The target is a non-specific lipid-transfer protein from Euphorbiaceae.

Target sequence: MSGAAAATRLFAFLNLLLLLSKAALPYPVSAVPCSDVVTKVIPCLDYVAGKSNDPSKPCCGGVKQLWDLTKTKPDKQAVCECLKKQLSPIKYDPNRIAQLPKKCGLSFTLPPITPKYDCTTVV

Starting minibinder sequence: DPIEWAKELADYLLRLLRRRLRRLEREGGGNREEIEAVREFIRFVREVKREIDDPEEAWEIYKQFFLIIGYLQ

The two are predicted to dock like this:
């Protein structure tokens, strides 16, 4: 990628981020904003989309951090709804989401978050 | 296929941006700066979509689009 094309993309991206930060949107979210959820789980995208066979260390770290930040059922439900919406435009394997805690050596469980998953059932 | 995935995600992002633009234009008033920024970003996303031709670059662009969609939704 040429330096001019990279600079153009970076400039446009920075302008969008500055615009979005000035127009803070009110979401009825718990202590964890959906943008933070996305940032923490984006390293898992290779694994859940099937590009790699195992979750990376950054992916496992993000999953653990997100779990540690979501102590209450309303927090977990809000994260579940964020992920359903975020995953809606992509191809991914919901069973790989459910496998993440075990593959990362973590002691908790996650549901296979499908587009139709009922987030009111999270524990 | 990362190239196809990135182009499909670009189309989704463009739908989100065009919907936002239509809402801003209906509201009018003091959001002129945001309207101009959204129009410019739509042009940028279309240019990036047109230029994607390398699978590894496509995957990085895909992740950037995924992140941007998270900020917009």
């Amino acid at each position: 990628m040429s330096g001019a094309a990279a600079a153009t993309r970076l400039f446009a991206f920075l302008n969008l981020l500055l615009l979005l930060s000035k127009a803070a949107l009110p979401y009825p979210v718990s202590a964890v904003p959906c943008s933070d959820v996305v940032t923490k789980v984006i390293p898992c995208l290779d694994y859940v989309a099937g590009k790699s066979n195992d979750p990376s260390k950054p992916c496992c770290g993000g999953v653990k951090q997100l779990w540690d930040l979501t102590k209450t059922k309303p927090d977990k439900q809000a994260v579940c709804e964020c992920l359903k919406k975020q995953l809606s435009p992509i191809k991914y394997d919901p069973n790989r989401i459910a496998q993440l805690p075990k593959k990362c050596g973590l002691s908790f469980t996650l549901p296979p978050i499908t587009p139709k998953y009922d987030c009111t059932t999270v524990v | 296929d990362p190239i196809e995935w990135a182009k499909e995600l670009a189309d989704y992002l463009l739908r989100l941006l065009r919907r936002r633009l239509r809402r801003l234009e209906r509201e009018g008033g003091g959001n002129r700066e945001e309207i101009e920024a959204v129009r410019e970003f739509i042009r940028f996303v279309r240019e990036v979509k047109r230029e994607i031709d390398d699978p590894e670059e496509a995957w990085e662009i895909y992740k950037q689009f995924f992140l941007i969609i998270g900020y917009l939704q």

All structures and binding effects described here are computational predictions, not experimental measurements.

## Mutant 1: V48W and Q73Y

Binder Val48, in helix 2, rests against target Arg9, and the C-terminal Gln73 lies against target Lys85. Replacing both is predicted to diminish binding, so the starting design remains the current lead. Trp48 still meets Arg9, while Tyr73 hydrogen-bonds to the Lys85 backbone and reaches target Gln86. These contacts do not explain the loss.

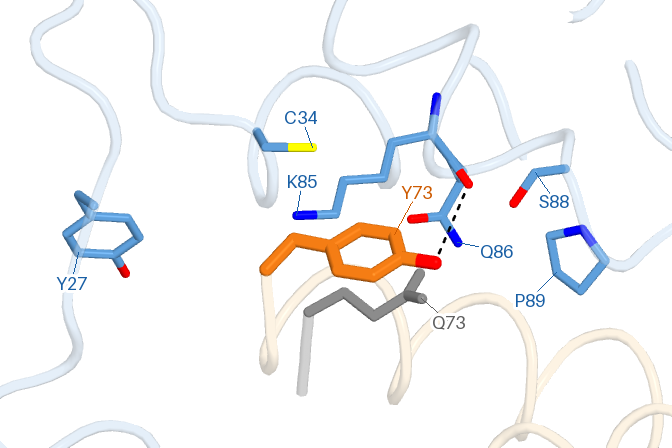
Q73Y near target Lys85 and Gln86, with the old side chain gray, the new one orange and target residues blue. Each close-up shows one of several predicted models, with close polar atoms joined by dashes; the description keeps to bonds found in a majority of the models.

## Mutant 2: E34W and K63N

Glu34 in binder helix 2 contacts target Leu19, and Lys63 in helix 3 forms a salt bridge with target Asp46. The pair is predicted to diminish binding sharply and is dropped. The mutant cannot be placed reliably on the target. Neutral asparagine cannot form the salt bridge, a plausible cause, though the bulky tryptophan may also interfere.

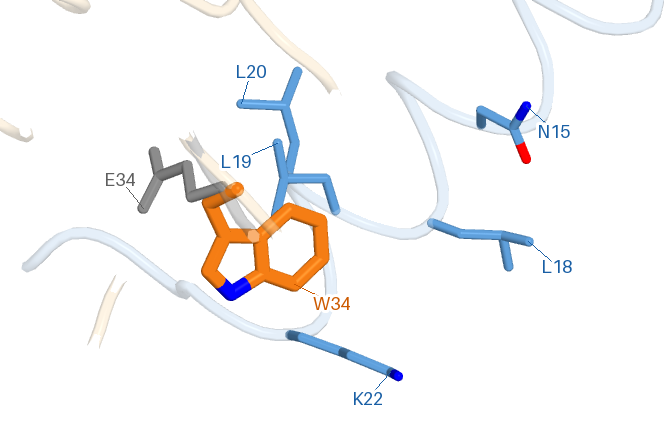
E34W, overlaid on the earlier design's pose, near target Leu18, Leu19 and Leu20.

## Mutant 3: F66W and I69T

In binder helix 3, Phe66 sits among target Val38, Ile42, Leu45, Gln86 and Ile90, while Ile69 only grazes Gln86. Together the swaps are predicted to boost binding, and this mutant becomes the current lead. Trp66 keeps those neighbors, adds target Leu87 and hydrogen-bonds to the Gln86 backbone. Thr69 also hydrogen-bonds to Gln86. The larger ring probably fills this mostly hydrophobic pocket better, though either swap could contribute.

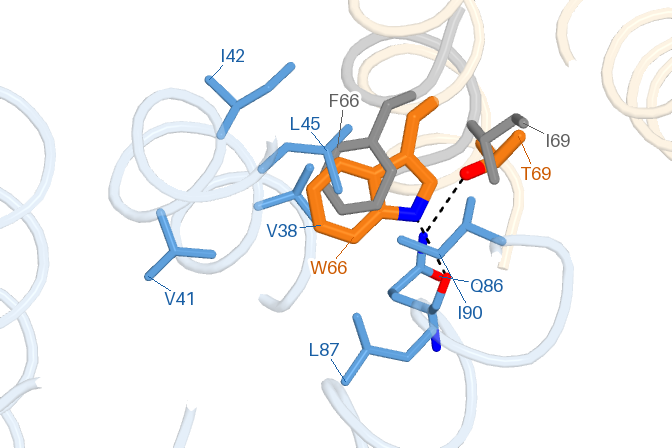
F66W and I69T with target Val38, Ile42, Leu45, Gln86, Leu87 and Ile90.

## Mutant 4: E51Y and Q73D

Binder Glu51, in helix 2, pairs with the charge of target Arg9, and Gln73 touches target Lys85 and hydrogen-bonds to Gln86. Predicted binding is essentially unchanged, and the current lead stands. Neither new residue keeps a lasting hold on the target, but binder Glu57 takes up a salt bridge with Arg9, which may compensate.

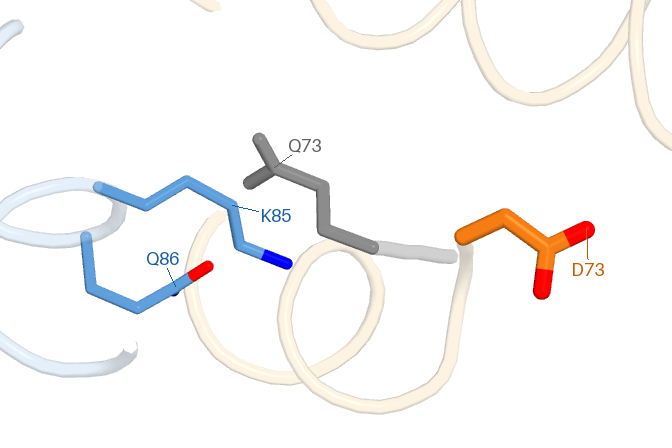
Q73D near target Lys85 and Gln86.

## Mutant 5: F41L and L67G

Phe41 in binder helix 2 covers target Phe13 and Leu16, and Leu67 in helix 3 touches target Thr39. The swaps are predicted to leave binding about the same and are not kept. Leu41 retains only Leu16, and Gly67 makes little contact, while binder Trp66 gains target Val41. Neither original side chain appears essential in this arrangement.

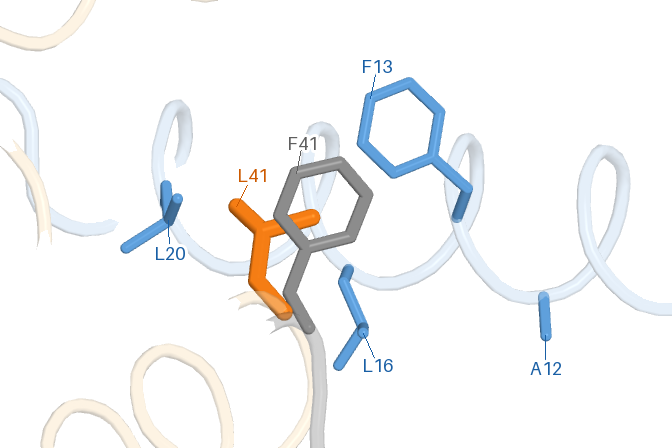
F41L near target Phe13 and Leu16.

## Mutant 6: E51Q and Y71E

These swaps replace binder Glu51, the partner of target Arg9, and Tyr71, which lies against target Leu17, Ser21 and Ser35 from the end of helix 3. The mutant is predicted to diminish binding and is set aside. Gln51 loses the salt bridge, and Glu71 keeps only Leu17. Since mutant 4 tolerated losing Glu51, the likelier cause is exchanging a broad ring for a charge beside leucine.

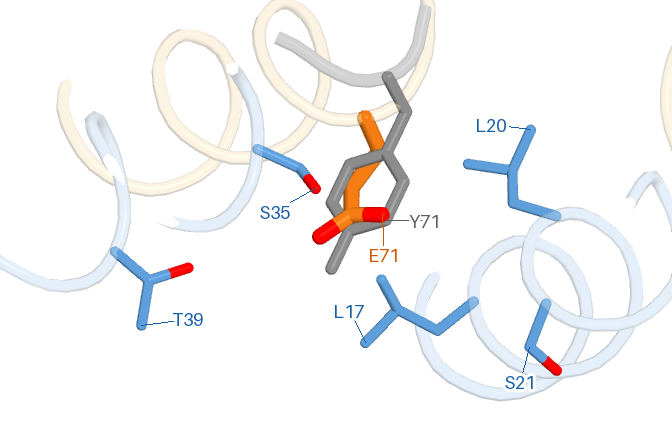
Y71E near target Leu17, Ser21 and Ser35.

## Mutant 7: L67T and G70S

In binder helix 3, Leu67 touches target Thr39, and Gly70 skims target Cys34, Ser35, Val38 and Gln86. No appreciable change in binding is predicted, so the current lead is retained. Thr67 meets target Phe13 and Ser70 meets Val38, while binder Thr69 loses its hydrogen bond. Small polar residues seem to fit here without net benefit.

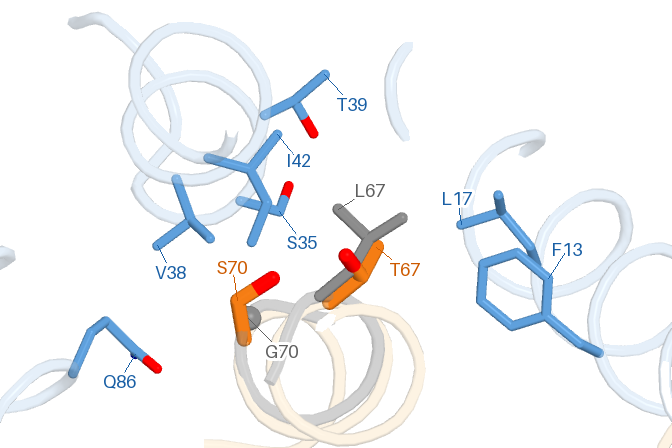
L67T and G70S with target Phe13, Val38, Thr39 and Gln86.

## Mutant 8: L9F and K63R

Leu9 in binder helix 1 nestles against target Pro89 and Ile90, while Lys63 runs along target Ile42 and pairs with Asp46. This combination is predicted to diminish binding and is rejected. Phe9 and binder Trp66 both lose Ile90, and Arg63 forms no salt bridge. Each swap preserves the residue's general character, so shape probably matters at one or both sites.

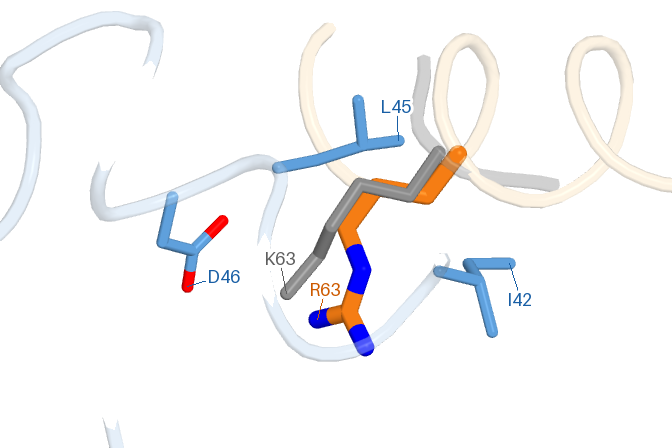
K63R near target Ile42, Leu45 and Asp46.

## Mutant 9: E8Q and Y12W

In binder helix 1, Glu8 brushes target Lys91, and Tyr12 leans on target Pro89. Binding is predicted to hold steady, and neither swap is adopted. Gln8 remains peripheral, while Trp12 extends to target Lys85 and Gln86. Losses along binder helix 3, including the contact between Trp66 and target Leu87, may offset that wider reach.

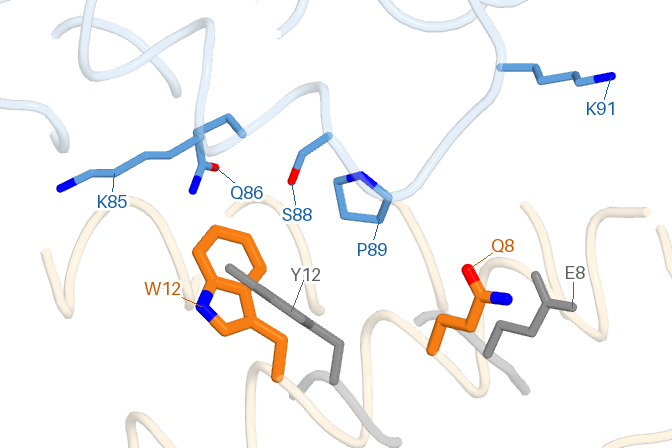
Y12W and E8Q with target Lys85, Gln86, Pro89 and Lys91.

## Mutant 10: R20W and L67F

Arg20 in binder helix 1 lightly contacts target Leu20 and Ala23, and binder Leu67 touches target Thr39. Installing aromatic rings at both sites is predicted to diminish binding, and the current lead stays. Trp20 makes only glancing contact. Phe67 adds target Phe11 and Ile42, but binder Trp66 loses target Leu87. Because smaller residues were tolerated at 67, the ring may be unsettling its neighbor.

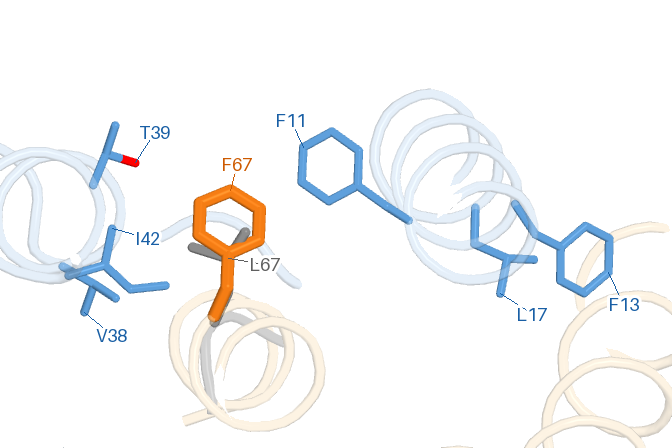
L67F near target Phe11, Thr39 and Ile42.

## Mutant 11: K63L and G70Q

Both sites lie in binder helix 3, where Lys63 contacts target Ile42 and Asp46 and Gly70 skims the surface around target Val38. The swaps are predicted to diminish binding severely and are discarded. No dependable complex emerges. As in mutant 2, the charge facing Asp46 is gone, though glutamine may also be too large where serine fitted.

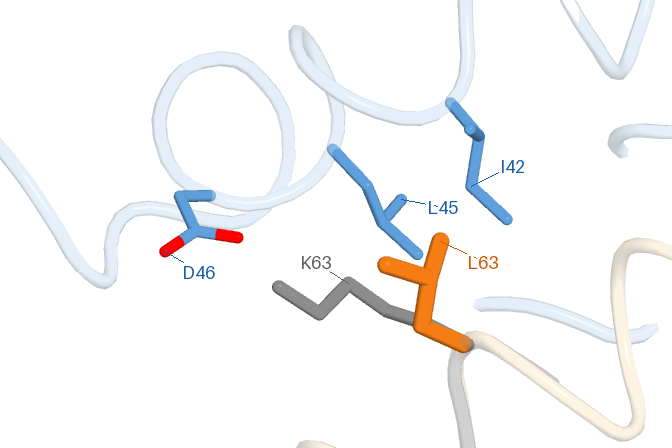
K63L, overlaid on the earlier design's pose, near target Ile42, Leu45 and Asp46.

## Mutant 12: P2R and Q64A

Pro2, at the start of binder helix 1, has no persistent target partner, and Gln64 in helix 3 touches target Phe13. The pair is predicted to boost binding and is carried forward as the current lead. Arg2 contacts target Lys51 despite their shared positive charge. Ala64 sits against target Ala7 and Phe11, and binder helix 2 gains contacts with target Leu16 and Leu20. A small nonpolar residue may let the target's N-terminal helix settle closer, although the swaps were not tested separately.

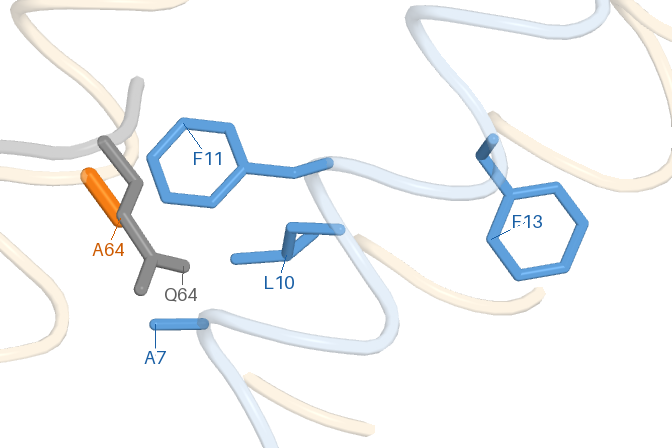
Q64A near target Ala7, Leu10, Phe11 and Phe13.

## Mutant 13: E57D and Y71H

At opposite ends of binder helix 3, Glu57 now contacts target Ser2 and Gly3, and Tyr71 contacts target Leu14, Leu18 and Ser35. These swaps are predicted to boost binding, making this mutant the current lead. Both sites keep their partners, Asp57 adds a hydrogen bond to the Gly3 backbone, and binder Trp66 regains target Leu87. The shorter acid may be better placed for backbone bonding, while histidine preserves a flat ring with polar atoms.

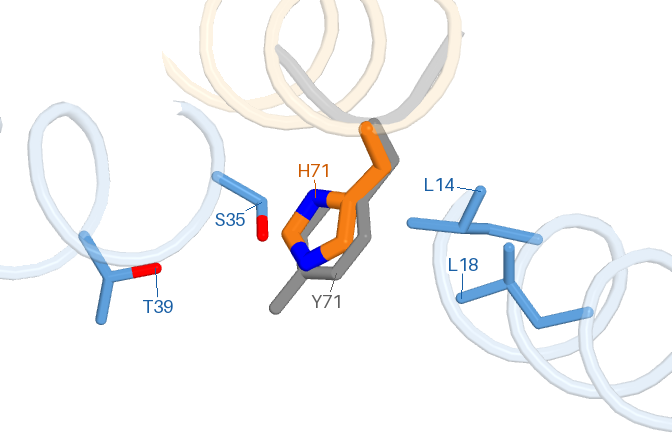
Y71H near target Leu14, Leu18 and Ser35.

## Mutant 14: E60Q and L67I

In binder helix 3, Glu60 touches target Gly3 and hydrogen-bonds to the Ala4 backbone, while Leu67 now spans target Phe11, Val38, Thr39 and Ile42. The mutant is predicted to diminish binding greatly and is not kept. The binder sits differently, with Gln60 disengaged and Ile67 retaining only Ile42. An acid probably suits the start of the target helix, where backbone NH groups are exposed. Leu67 may also matter more now than when it touched only Thr39.

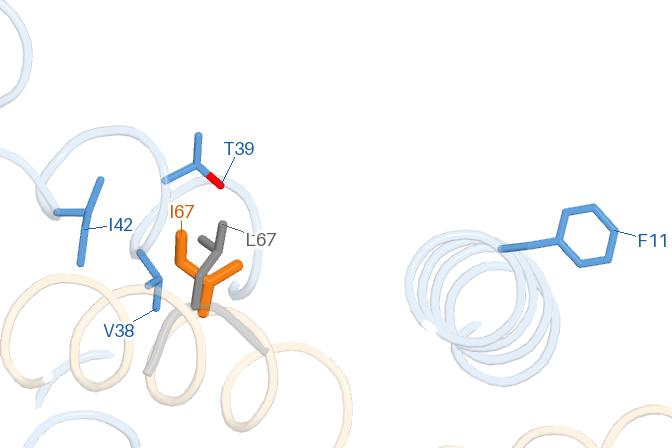
L67I near target Phe11, Val38, Thr39 and Ile42.

## Mutant 15: L9N and E34G

Binder Leu9 contacts target Pro89 and Ile90, and binder Glu34 lies along target Leu17 and Leu20. Swapping both is predicted to diminish binding substantially, so the current lead holds. Asn9 loses Ile90, Gly34 hardly reaches Leu20, and salt bridges to target Lys51 and Lys91 disappear. Polar asparagine probably suits this nonpolar patch poorly, and glycine may loosen helix 2.

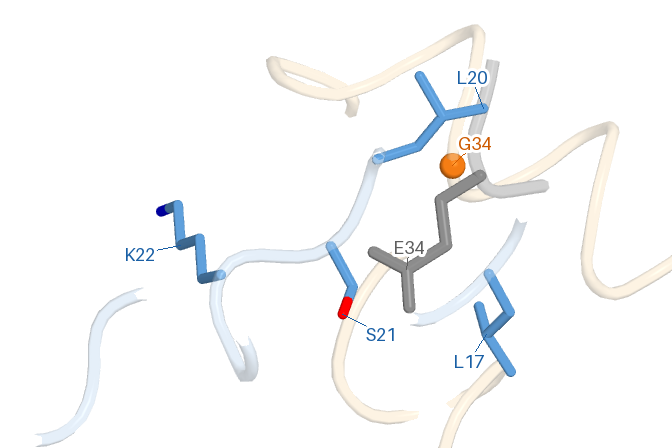
E34G near target Leu17 and Leu20.

## Mutant 16: V48I and T69I

Binder Val48 now touches target Ala6, and Thr69 hydrogen-bonds to target Gln86. The predicted effect on binding is negligible, and the current lead is kept. Ile48 meets target Leu10 instead, and Ile69 loses the hydrogen bond. Tolerance of this reversion suggests that Trp66 supplied more of the gain in mutant 3.

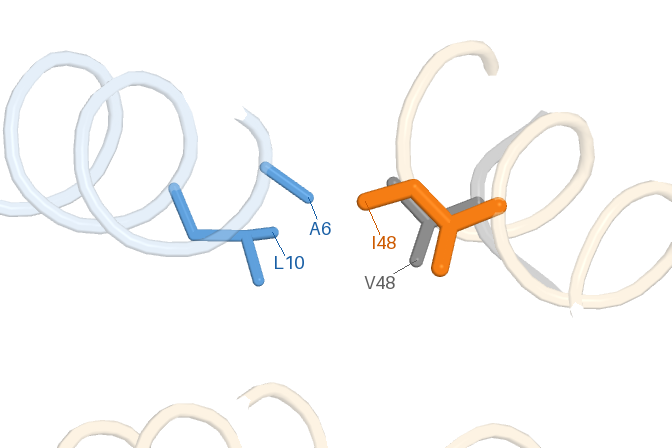
V48I near target Ala6 and Leu10.

## Mutant 17: L9F and F44R

Binder Leu9 rests on target Pro89 and Ile90, while Phe44 in helix 2 lies among target Met1, Arg9, Leu10 and Phe13. The swaps are predicted to diminish binding markedly and are dropped. The binder moves, and Phe9 keeps both partners, but Arg44 only grazes Leu10. A positive charge among hydrophobic residues and near Arg9 is the likelier problem, although L9F also featured in the unfavorable mutant 8.

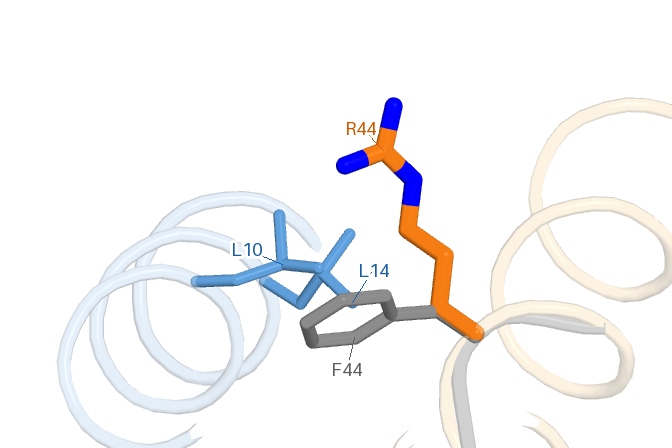
F44R, with the old binder overlaid on the new pose, near target Leu10 and Leu14.

## Mutant 18: R20L and H71L

Binder Arg20 lies against target Leu17, and His71 contacts target Leu14, Leu18 and Ser35. Placing leucine at both sites is predicted to diminish binding steeply, leaving the current lead in place. Leu71 keeps the same neighbors, but Leu20 of the binder disengages, and helix 2 loses contacts with target Leu16, Leu17 and Leu20. Arginine's long side chain may help support that edge, though a contribution from H71L cannot be excluded.

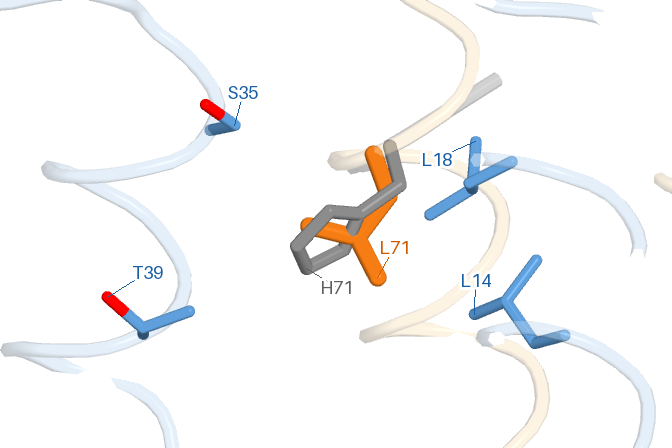
H71L near target Leu14, Leu18 and Ser35.

## Final design and target preferences

The best design is mutant 13, which carries P2R, E57D, Q64A, F66W, I69T and Y71H. Together they are predicted to boost binding greatly over the start, with a confidently modelled interface.

Final sequence: DRIEWAKELADYLLRLLRRRLRRLEREGGGNREEIEAVREFIRFVREVKREIDDPEDAWEIYKAFWLITGHLQ

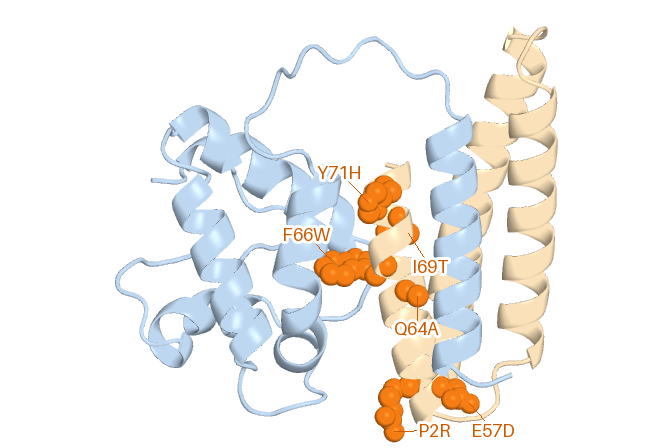
The final complex, with the target pale blue, the binder pale orange and side chains that differ from the start as orange spheres.

The predictions favor a binder whose helix 3 carries the interface. They favor tryptophan at binder position 66, in the target pocket bounded by Val38, Ile42, Leu45, Leu87 and Ile90, and lysine at 63 opposite target Asp46. Binder Trp59 also hydrogen-bonds to Asp46, and Leu9 covers target Pro89 and Ile90, though Trp59 was never varied.

Along the target's N-terminal helix, the predictions favor acids at binder positions 57 and 60 near the exposed backbone, alanine at 64, leucine at 67, phenylalanine at 44 and a ring such as histidine at 71. Binder Arg20 and Glu34 appear worth keeping beside target Leu17, while positions 51, 69 and 73 look more permissive.

The predictions disfavor replacing binder Lys63 or Leu9, adding bulk at 67 or 70, and introducing charge at 44 or 71. Because every swap was made in a pair, these individual preferences remain inferences.